# Fitting a helical minibinder to the enterocin A immunity protein

The bacterial enterocin A immunity protein poses a problem of mixed chemistry. Its binding site sets exposed aromatic and aliphatic side chains among hydroxyls, amides and charges, so a binder has to cover the greasy patches while leaving polar groups with partners or access to water. The structures and binding outcomes described here are all computer predictions, not measurements.

Target sequence: MKWFAGGSERSVKALELIQNLQNSIEGKSEQKEISQLFQRYQSELESNASSVPFILSRMNVELFEVLTKHKINLSSEQLELLKELQKLSQIRYGY

Starting binder: MSKEELEEIIEILLIILKIMNKILEEMAKSSDNPDKFLRRLLRLQERVFELALELHSELIEREQ

The predicted pose of the binder on its target:
């Protein structure tokens, strides 16, 4: 299911941002759950399983649930990476 | 706002975000092309998510 043009470019950028987030959290036990979550959604992005906004929307909600469950605090760098991912989750149908 | 109120609001926002994902999923099944309503819903969810993140950060700050 593709909702907009340029989906492969958005997938590549989303994968880059997710990888940066993963690199910033490595090595912590609670963050293993977050890393596994990111790996699942990276796989969806790589396989074009659905449109990028839908994939990121599901990822963001699941991530927020994990953060609240374990009382995980994100750094301002990590929050900025999430904000950039949010911009990619917007539908820009046409121009 | 108290810590307890903040925790309650965060839980409510999480429920809202999950409901919005369910709505997005259902709308995606009914159309191959996103309509104006779908775009507005995604934009609204983005704002709810941003608020949720801000409140979560505030809660963690108060607990530490």
């Amino acid at each position: 299911m593709k909702w907009f043009a340029g989906g492969s470019e958005r997938s590549v950028k989303a994968l880059e941002l997710i990888q940066n987030l993963q690199n910033s959290i490595e090595g912590k036990s609670e963050q293993k759950e977050i890393s596994q979550l990111f790996q699942r959604y990276q796989s969806e992005l790589e396989s074009n399983a659905s449109s990028v906004p839908f994939i990121l929307s599901r990822m963001n909600v699941e991530l927020f649930e994990v953060l609240t469950k374990h009382k995980i605090n994100l750094s301002s760098e990590q929050l900025e990476l999430l904000k950039e991912l949010q911009k990619l989750s917007q539908i820009r149908y046409g121009y | 706002m108290s810590k307890e109120e903040l925790e309650e609001i965060i839980e409510i926002l999480l429920i809202i975000l999950k409901i919005m994902n369910k709505i997005l999923e259902e709308m995606a099944k009914s159309s191959d092309n996103p309509d104006k309503f779908l775009r507005r819903l995604l934009r609204l969810q983005e704002r709810v998510f941003e608020l949720a993140l801000e409140l979560h950060s505030e809660l963690i700050e108060r607990e530490q």

The binder has 64 residues, arranged as two helices joined by a loop. Each design makes one or two replacements in the baseline, meaning the best binder so far, and is compared with it. Replacements are always in the binder.

## Design 1: I60L

I60L is predicted to be a wash. Like the isoleucine before it, leucine at this helix 2 position rests against target K71 and N73. The two side chains share their size and hydrophobic character, and the difference in branching seems unimportant here. The baseline keeps I60.

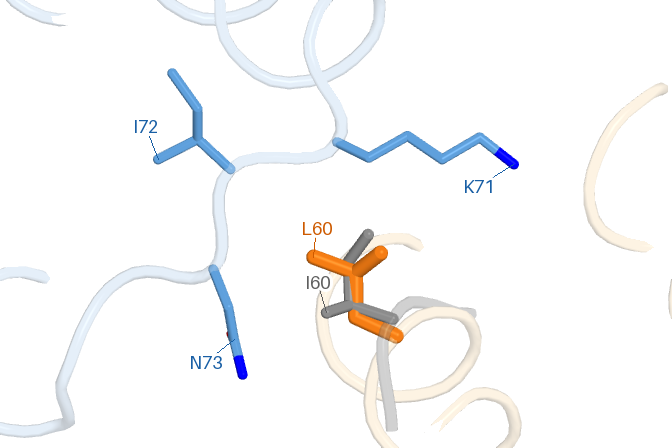
I60L beside target K71, I72 and N73, with the old side chain gray, the new one orange and target residues blue. These views use one predicted model apiece and draw its polar contacts as dashes; some don't hold up in repeat predictions, and the text doesn't count them.

## Design 2: L42H and E63K

It would seem that L42H with E63K leaves predicted affinity lower. In helix 2, position 42 leaves target I91 for P53 and F54 and hydrogen bonds to target S57, while binder Q45 loses its own bond to that serine. Binder P34 and R39 also lose target I91. At position 63, a salt bridge with target K71 becomes a pair of neighboring positive charges. Either disturbance could be responsible, and neither replacement is kept.

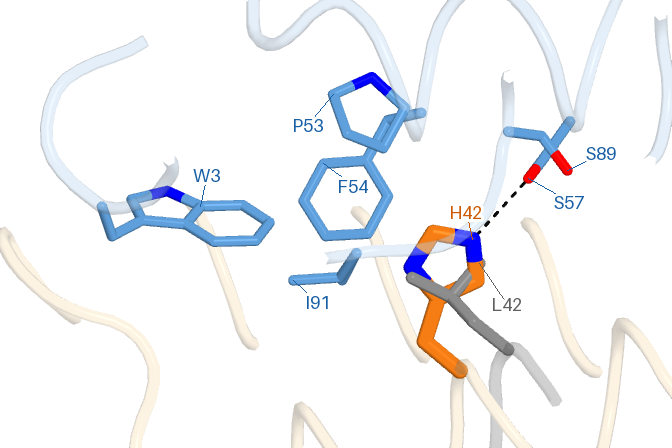
L42H with target P53, F54, S57 and I91.

## Design 3: L17A and E46D

Introduced together, L17A and E46D compromise the computed affinity. Binder L17, in helix 1, covers target V61, which alanine hardly reaches. In helix 2, the shorter D46 hydrogen bonds to target S89 and Q90, whereas glutamate lies along Q86 and Q90. Binder L53 also loses target F64. The new bonds may not repay the lost hydrophobic contact, and the baseline stands.

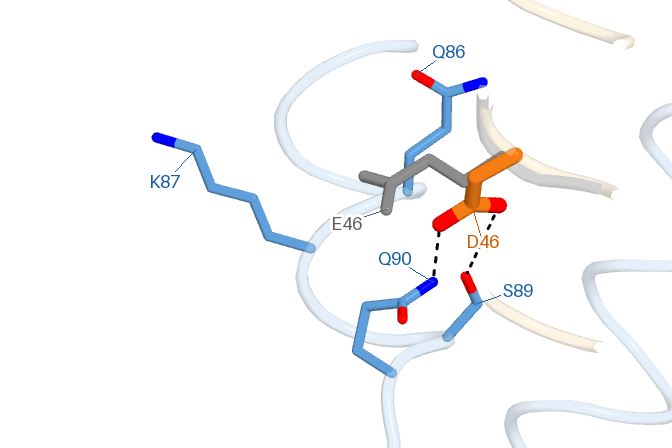
E46D with target Q86, K87, S89 and Q90.

## Design 4: L38A and E63I

In the presence of L38A and E63I, both in helix 2, modelled binding appears unaffected. Position 38 trades target I91 for W3, and I63 touches target K71 without the former salt bridge. Elsewhere, binder I10 reaches target T68 and binder E46 pairs with target R92. These gains may offset the losses, or the lost contacts may matter little. Neither replacement is carried forward.

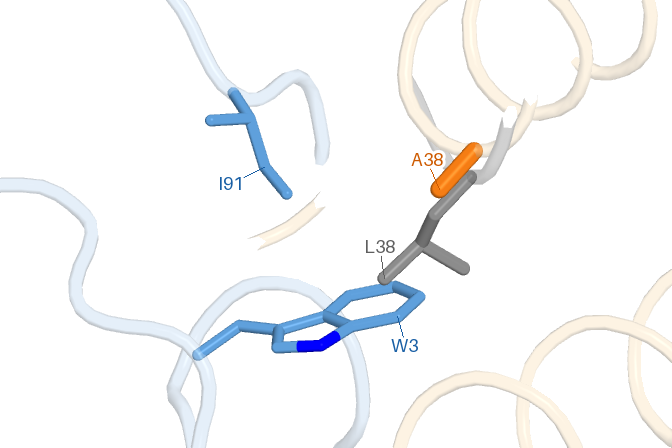
L38A with target W3 and I91.

## Design 5: A52Y

A52Y is expected to make the binder tighter than the baseline. Alanine in this helix 2 position offers target F64 only a methyl group. Tyrosine keeps that contact and adds hydrogen bonds to the target's F64 backbone and T68, so it plausibly suits a spot where an aromatic ring adjoins polar groups. Neighbors adjust: binder L17 moves from target V61 to F64, which binder I10 and H56 leave. A52Y enters the baseline.

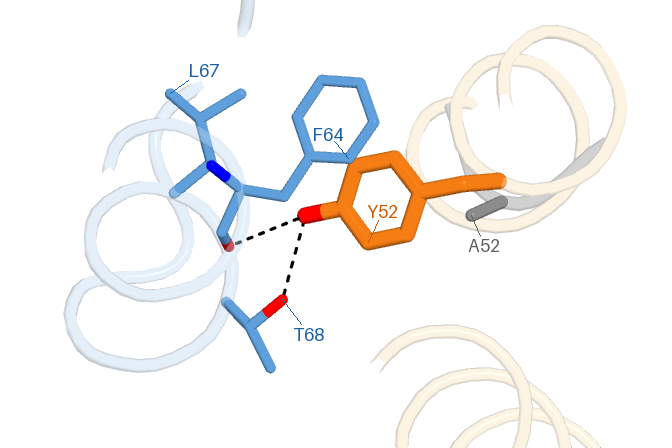
A52Y with target F64, L67 and T68.

## Design 6: E46D and Y52R

E46D with Y52R is predicted to be a major setback. In the baseline, binder E46 touches target Q86, and Y52 engages target F64 and T68. The new binder cannot be placed reliably on the target, so its contacts offer no explanation. Exchanging the ring for a flexible, charged chain is a plausible cost, but E46D may contribute too. Both are discarded.

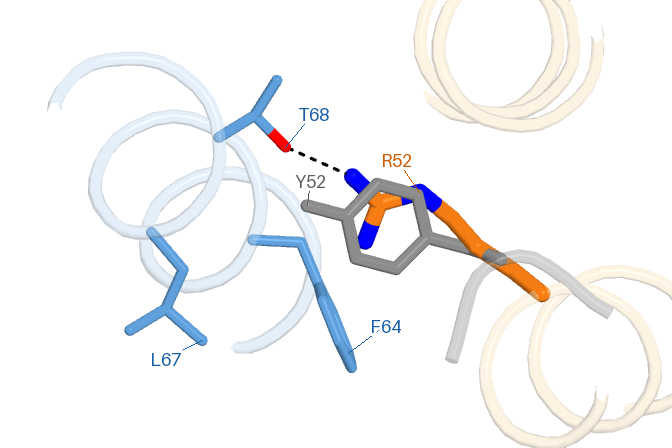
Y52R with target F64, L67 and T68.

## Design 7: L42R and F49L

It would seem that L42R and F49L leave computed affinity much lower. Binder L42 nestles against target F4 and I91, whereas arginine only grazes I91 and Y93. Further along helix 2, F49 spans target N60, F64, L82 and Q86, and leucine retains only F64 and Q86. Binder P34 and L38 lose target I91 as well. Hydrophobic cover probably suffers in both places, and the pair is dropped.

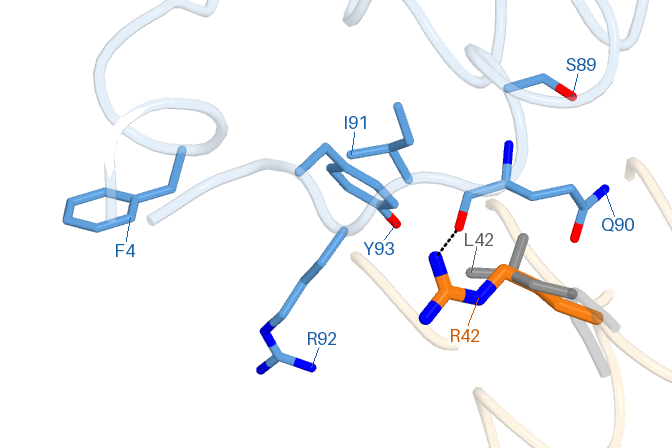
L42R with target F4, Q90, I91 and Y93.

## Design 8: R43T and L59N

Introduced into helix 2, R43T and L59N severely compromise predicted affinity. Binder R43 just brushes target Q90, and threonine has no lasting partner. Position 59 exchanges a faint contact with target K71 for one with N73. Yet the whole binder shifts, and its P34 and L38 lose target I91. The local contacts do not explain this, although both new residues generally favor helices less than the originals. The baseline is unchanged.

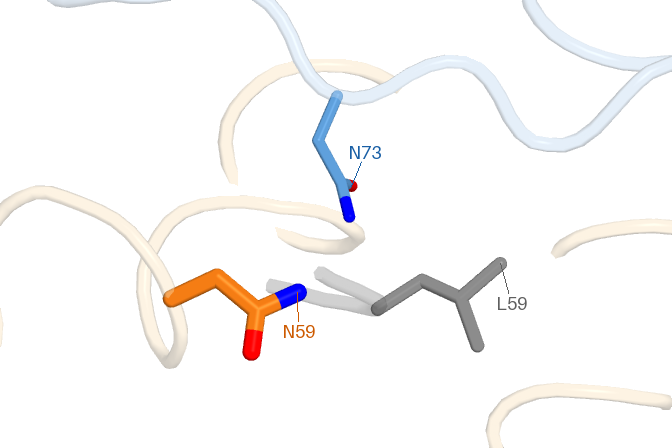
L59N near target N73, with the old binder laid onto the new pose.

## Design 9: R39A and R43Y

With R39A and R43Y in helix 2, modelled binding appears diminished. Position 39 still touches target I91, and Y43 reaches target Y95 in place of a glancing contact with Q90. Binder F49, however, loses target L82. That loss or the removal of two positive charges might matter, but the contacts give no clear cause. Neither replacement is kept.

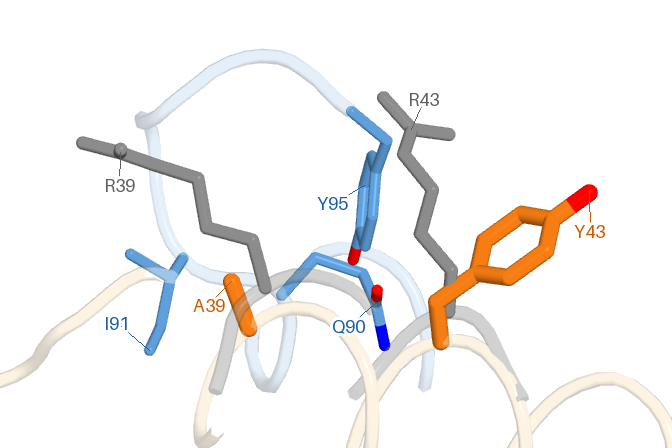
R39A and R43Y with target Q90, I91 and Y95.

## Design 10: Y52M and E63W

Y52M with E63W is expected to make a looser binder than the baseline. Methionine still meets target F64 but lacks tyrosine's hydrogen bonds, and tryptophan gives up the salt bridge to target K71 without finding a stable partner. The binder shifts, and its E7 also loses target K71. Hydrophobic bulk seems a poor substitute for these polar links, though the two effects cannot be separated. The baseline stays.

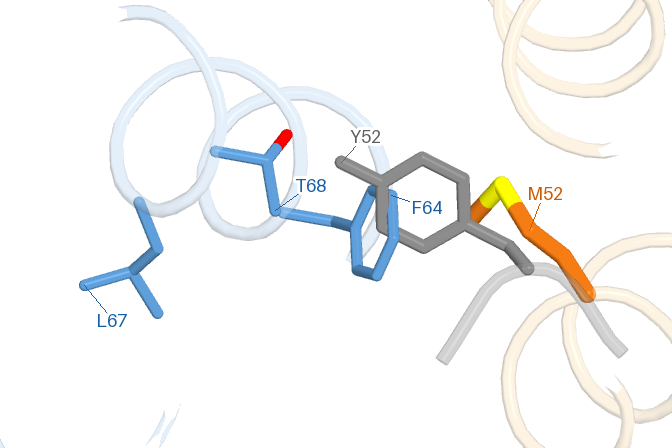
Y52M with target F64, L67 and T68.

## Design 11: S31V and P34F

S31V with P34F is likely a large setback for predicted binding. In the binder's loop, the S31 backbone hydrogen bonds to target W3, and P34 sits against target W3 and I91. Neither new residue holds a contact with the target. Serine and proline often suit turns, so the bulkier pair may reshape the loop. Both are rejected.

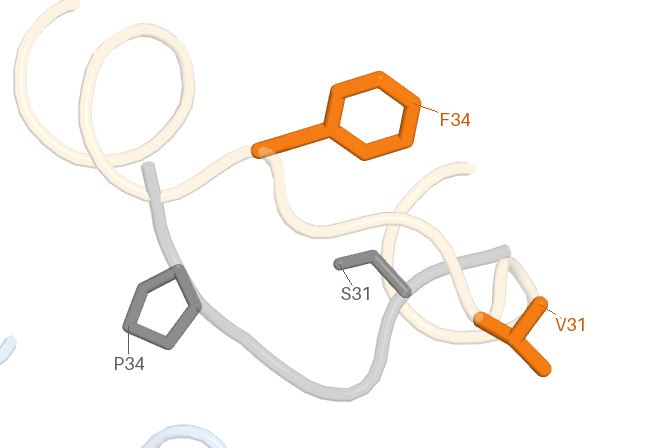
P34F and S31V, with the old binder laid onto the new pose and no target residue close enough to draw.

## Design 12: A28E and E50L

It would seem that A28E with E50L leaves predicted affinity higher. In helix 1, A28 touches target M1, W3 and F54, while glutamate keeps only F54. In helix 2, E50 has no consistent partner, while leucine lies against target K83, perhaps along its hydrocarbon stem. That added contact is a tempting explanation, especially as binder L14 and P34 lose target E65 and I91 respectively, but neither replacement is tested alone. Both join A52Y in the baseline.

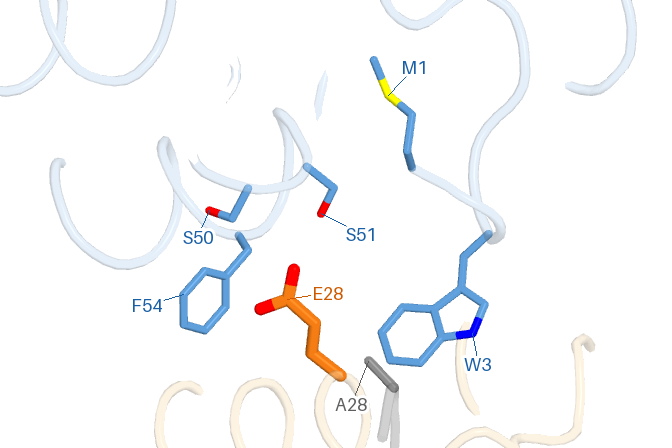
A28E with target M1, W3, S50, S51 and F54.

## Design 13: L38H

Introduced into the binder, L38H gives a sharply reduced computed affinity. In this baseline, L38 fits against target W3, F4 and I91, while histidine makes no sustained contact. A polar ring probably suits this greasy cluster poorly. Alanine is tolerated in design 4, albeit with a second replacement and an earlier baseline, which suggests that the trouble lies in histidine's polarity or shape. L38 stays.

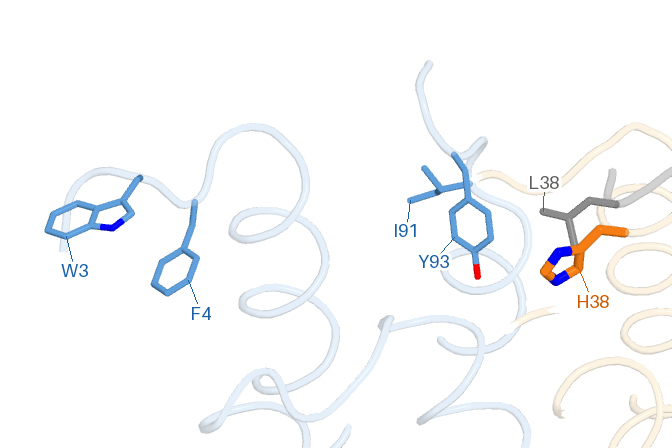
L38H with target W3, F4, I91 and Y93.

## Design 14: F49W

In the presence of F49W, modelled binding appears greatly diminished. Tryptophan retains phenylalanine's contacts with target N60, F64, L82 and Q86 and adds K83, which binder L50 now loses. The larger ring may crowd its neighbor, although this exchange hardly explains so large a drop. Touching more residues need not mean fitting better, and F49 remains.

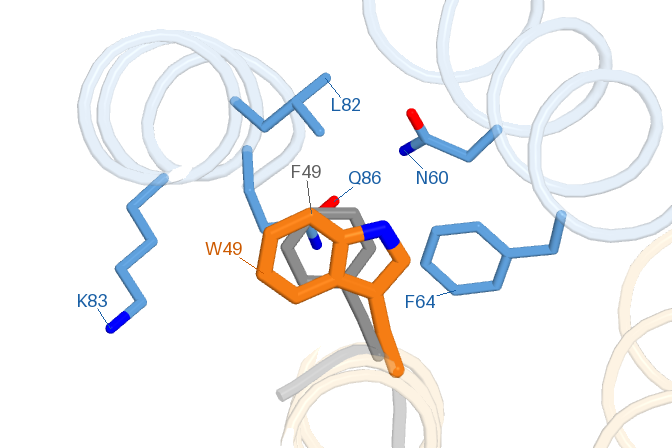
F49W with target N60, F64, L82, K83 and Q86.

## Design 15: L42S and Q45N

L42S and Q45N are expected to loosen the binder relative to the baseline. Both shorten helix 2 side chains. Serine stays beside target Q90 and I91 and hydrogen bonds to the I91 backbone, but loses leucine's contact with target F4. Asparagine seems too short to keep glutamine's hydrogen bond to target S57, and binder N21 loses its bond to that residue's backbone. The pair is not adopted.

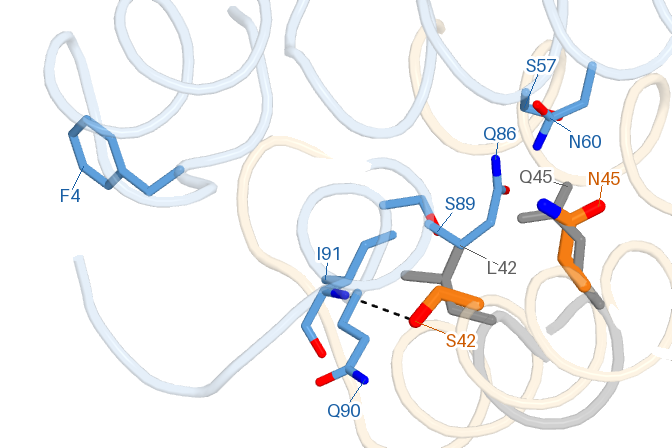
L42S and Q45N with target F4, S57, N60, Q90 and I91.

## Design 16: S30A

S30A is likely a wash for predicted binding. This loop serine only skims target W3, and alanine has no persistent target contact, so the hydroxyl appears to contribute little. The baseline keeps S30.

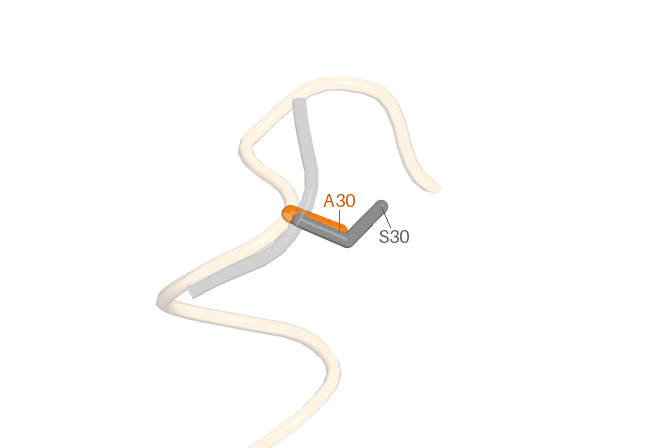
S30A, with no target residue close enough to draw.

## Design 17: N21Q and H56Y

It would seem that N21Q with H56Y leaves computed affinity far lower. In helix 1, Q21 bonds to target S57 and spreads onto R58 and V61, but loses asparagine's bond to the S57 backbone. In helix 2, Y56 keeps the bond to the target's I72 backbone, adds one to the L67 backbone and trades K71 for L74. Meanwhile binder L38 loses target I91, and binder F49 loses target L82. The larger side chains may gain local contacts at the expense of the wider fit. Neither is kept.

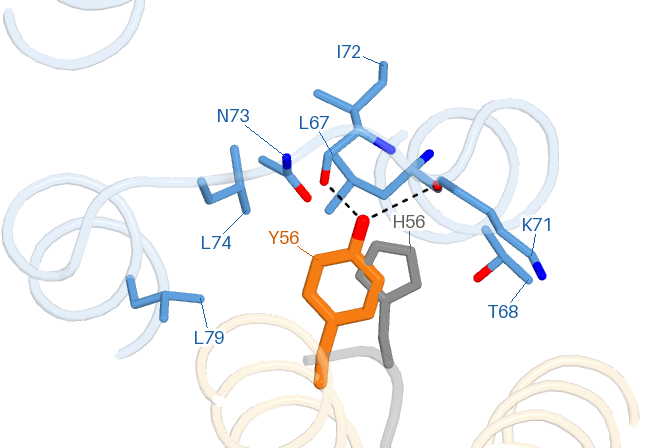
H56Y with target L67, K71, I72 and L74.

## What this target wants from a binder

The best binder overall is design 12, which carries A28E, E50L and A52Y. It is predicted to bind better than the starting binder, and its interface is modelled with confidence.

Final binder: MSKEELEEIIEILLIILKIMNKILEEMEKSSDNPDKFLRRLLRLQERVFLLYLELHSELIEREQ

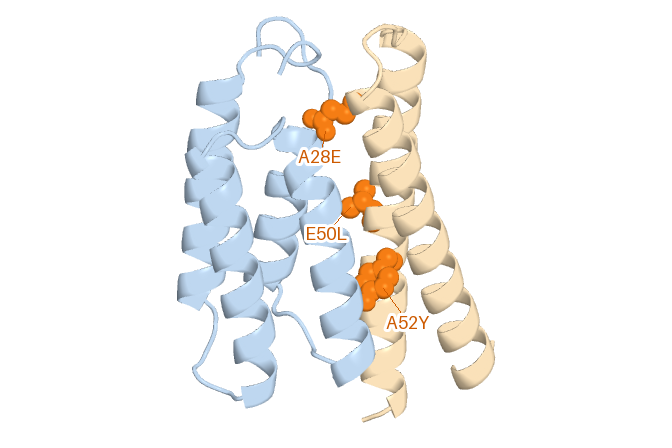
The final complex, with the target pale blue, the binder pale orange and the A28E, E50L and A52Y side chains as orange spheres.

The predictions favor a hydrophobic center around target F64, built from binder L14, L17, F49, Y52 and L53. Tyrosine at 52, which supplies both a ring and hydrogen bonds, is the only replacement shown to help on its own. Phenylalanine is preferred at 49, where tryptophan fares much worse, as does leucine within a pair. A second patch, target W3, F4 and I91, favors nonpolar side chains at binder 38 and 42. Binder E28 and L50, against target F54 and K83, are supported only as a combination.

Polar contacts surround these patches. Binder N21 and Q45 hydrogen bond to target S57, binder H56 bonds to the target's I72 backbone, and salt bridges join binder K18 to target E65 and binder E7 and E63 to target K71. The E63 bridge appears dispensable in at least one setting, and binder positions 30 and 60 accept conservative replacements.

The predictions disfavor histidine at binder position 38 and extra bulk at 49. Less certainly, because the evidence comes from pairs, they also disfavor polar residues at 42, a positive charge at 63, bulky replacements for loop residues S31 and P34, resized hydrogen-bonding side chains at 21, 45 and 56, and weak helix formers even at the edge of the interface.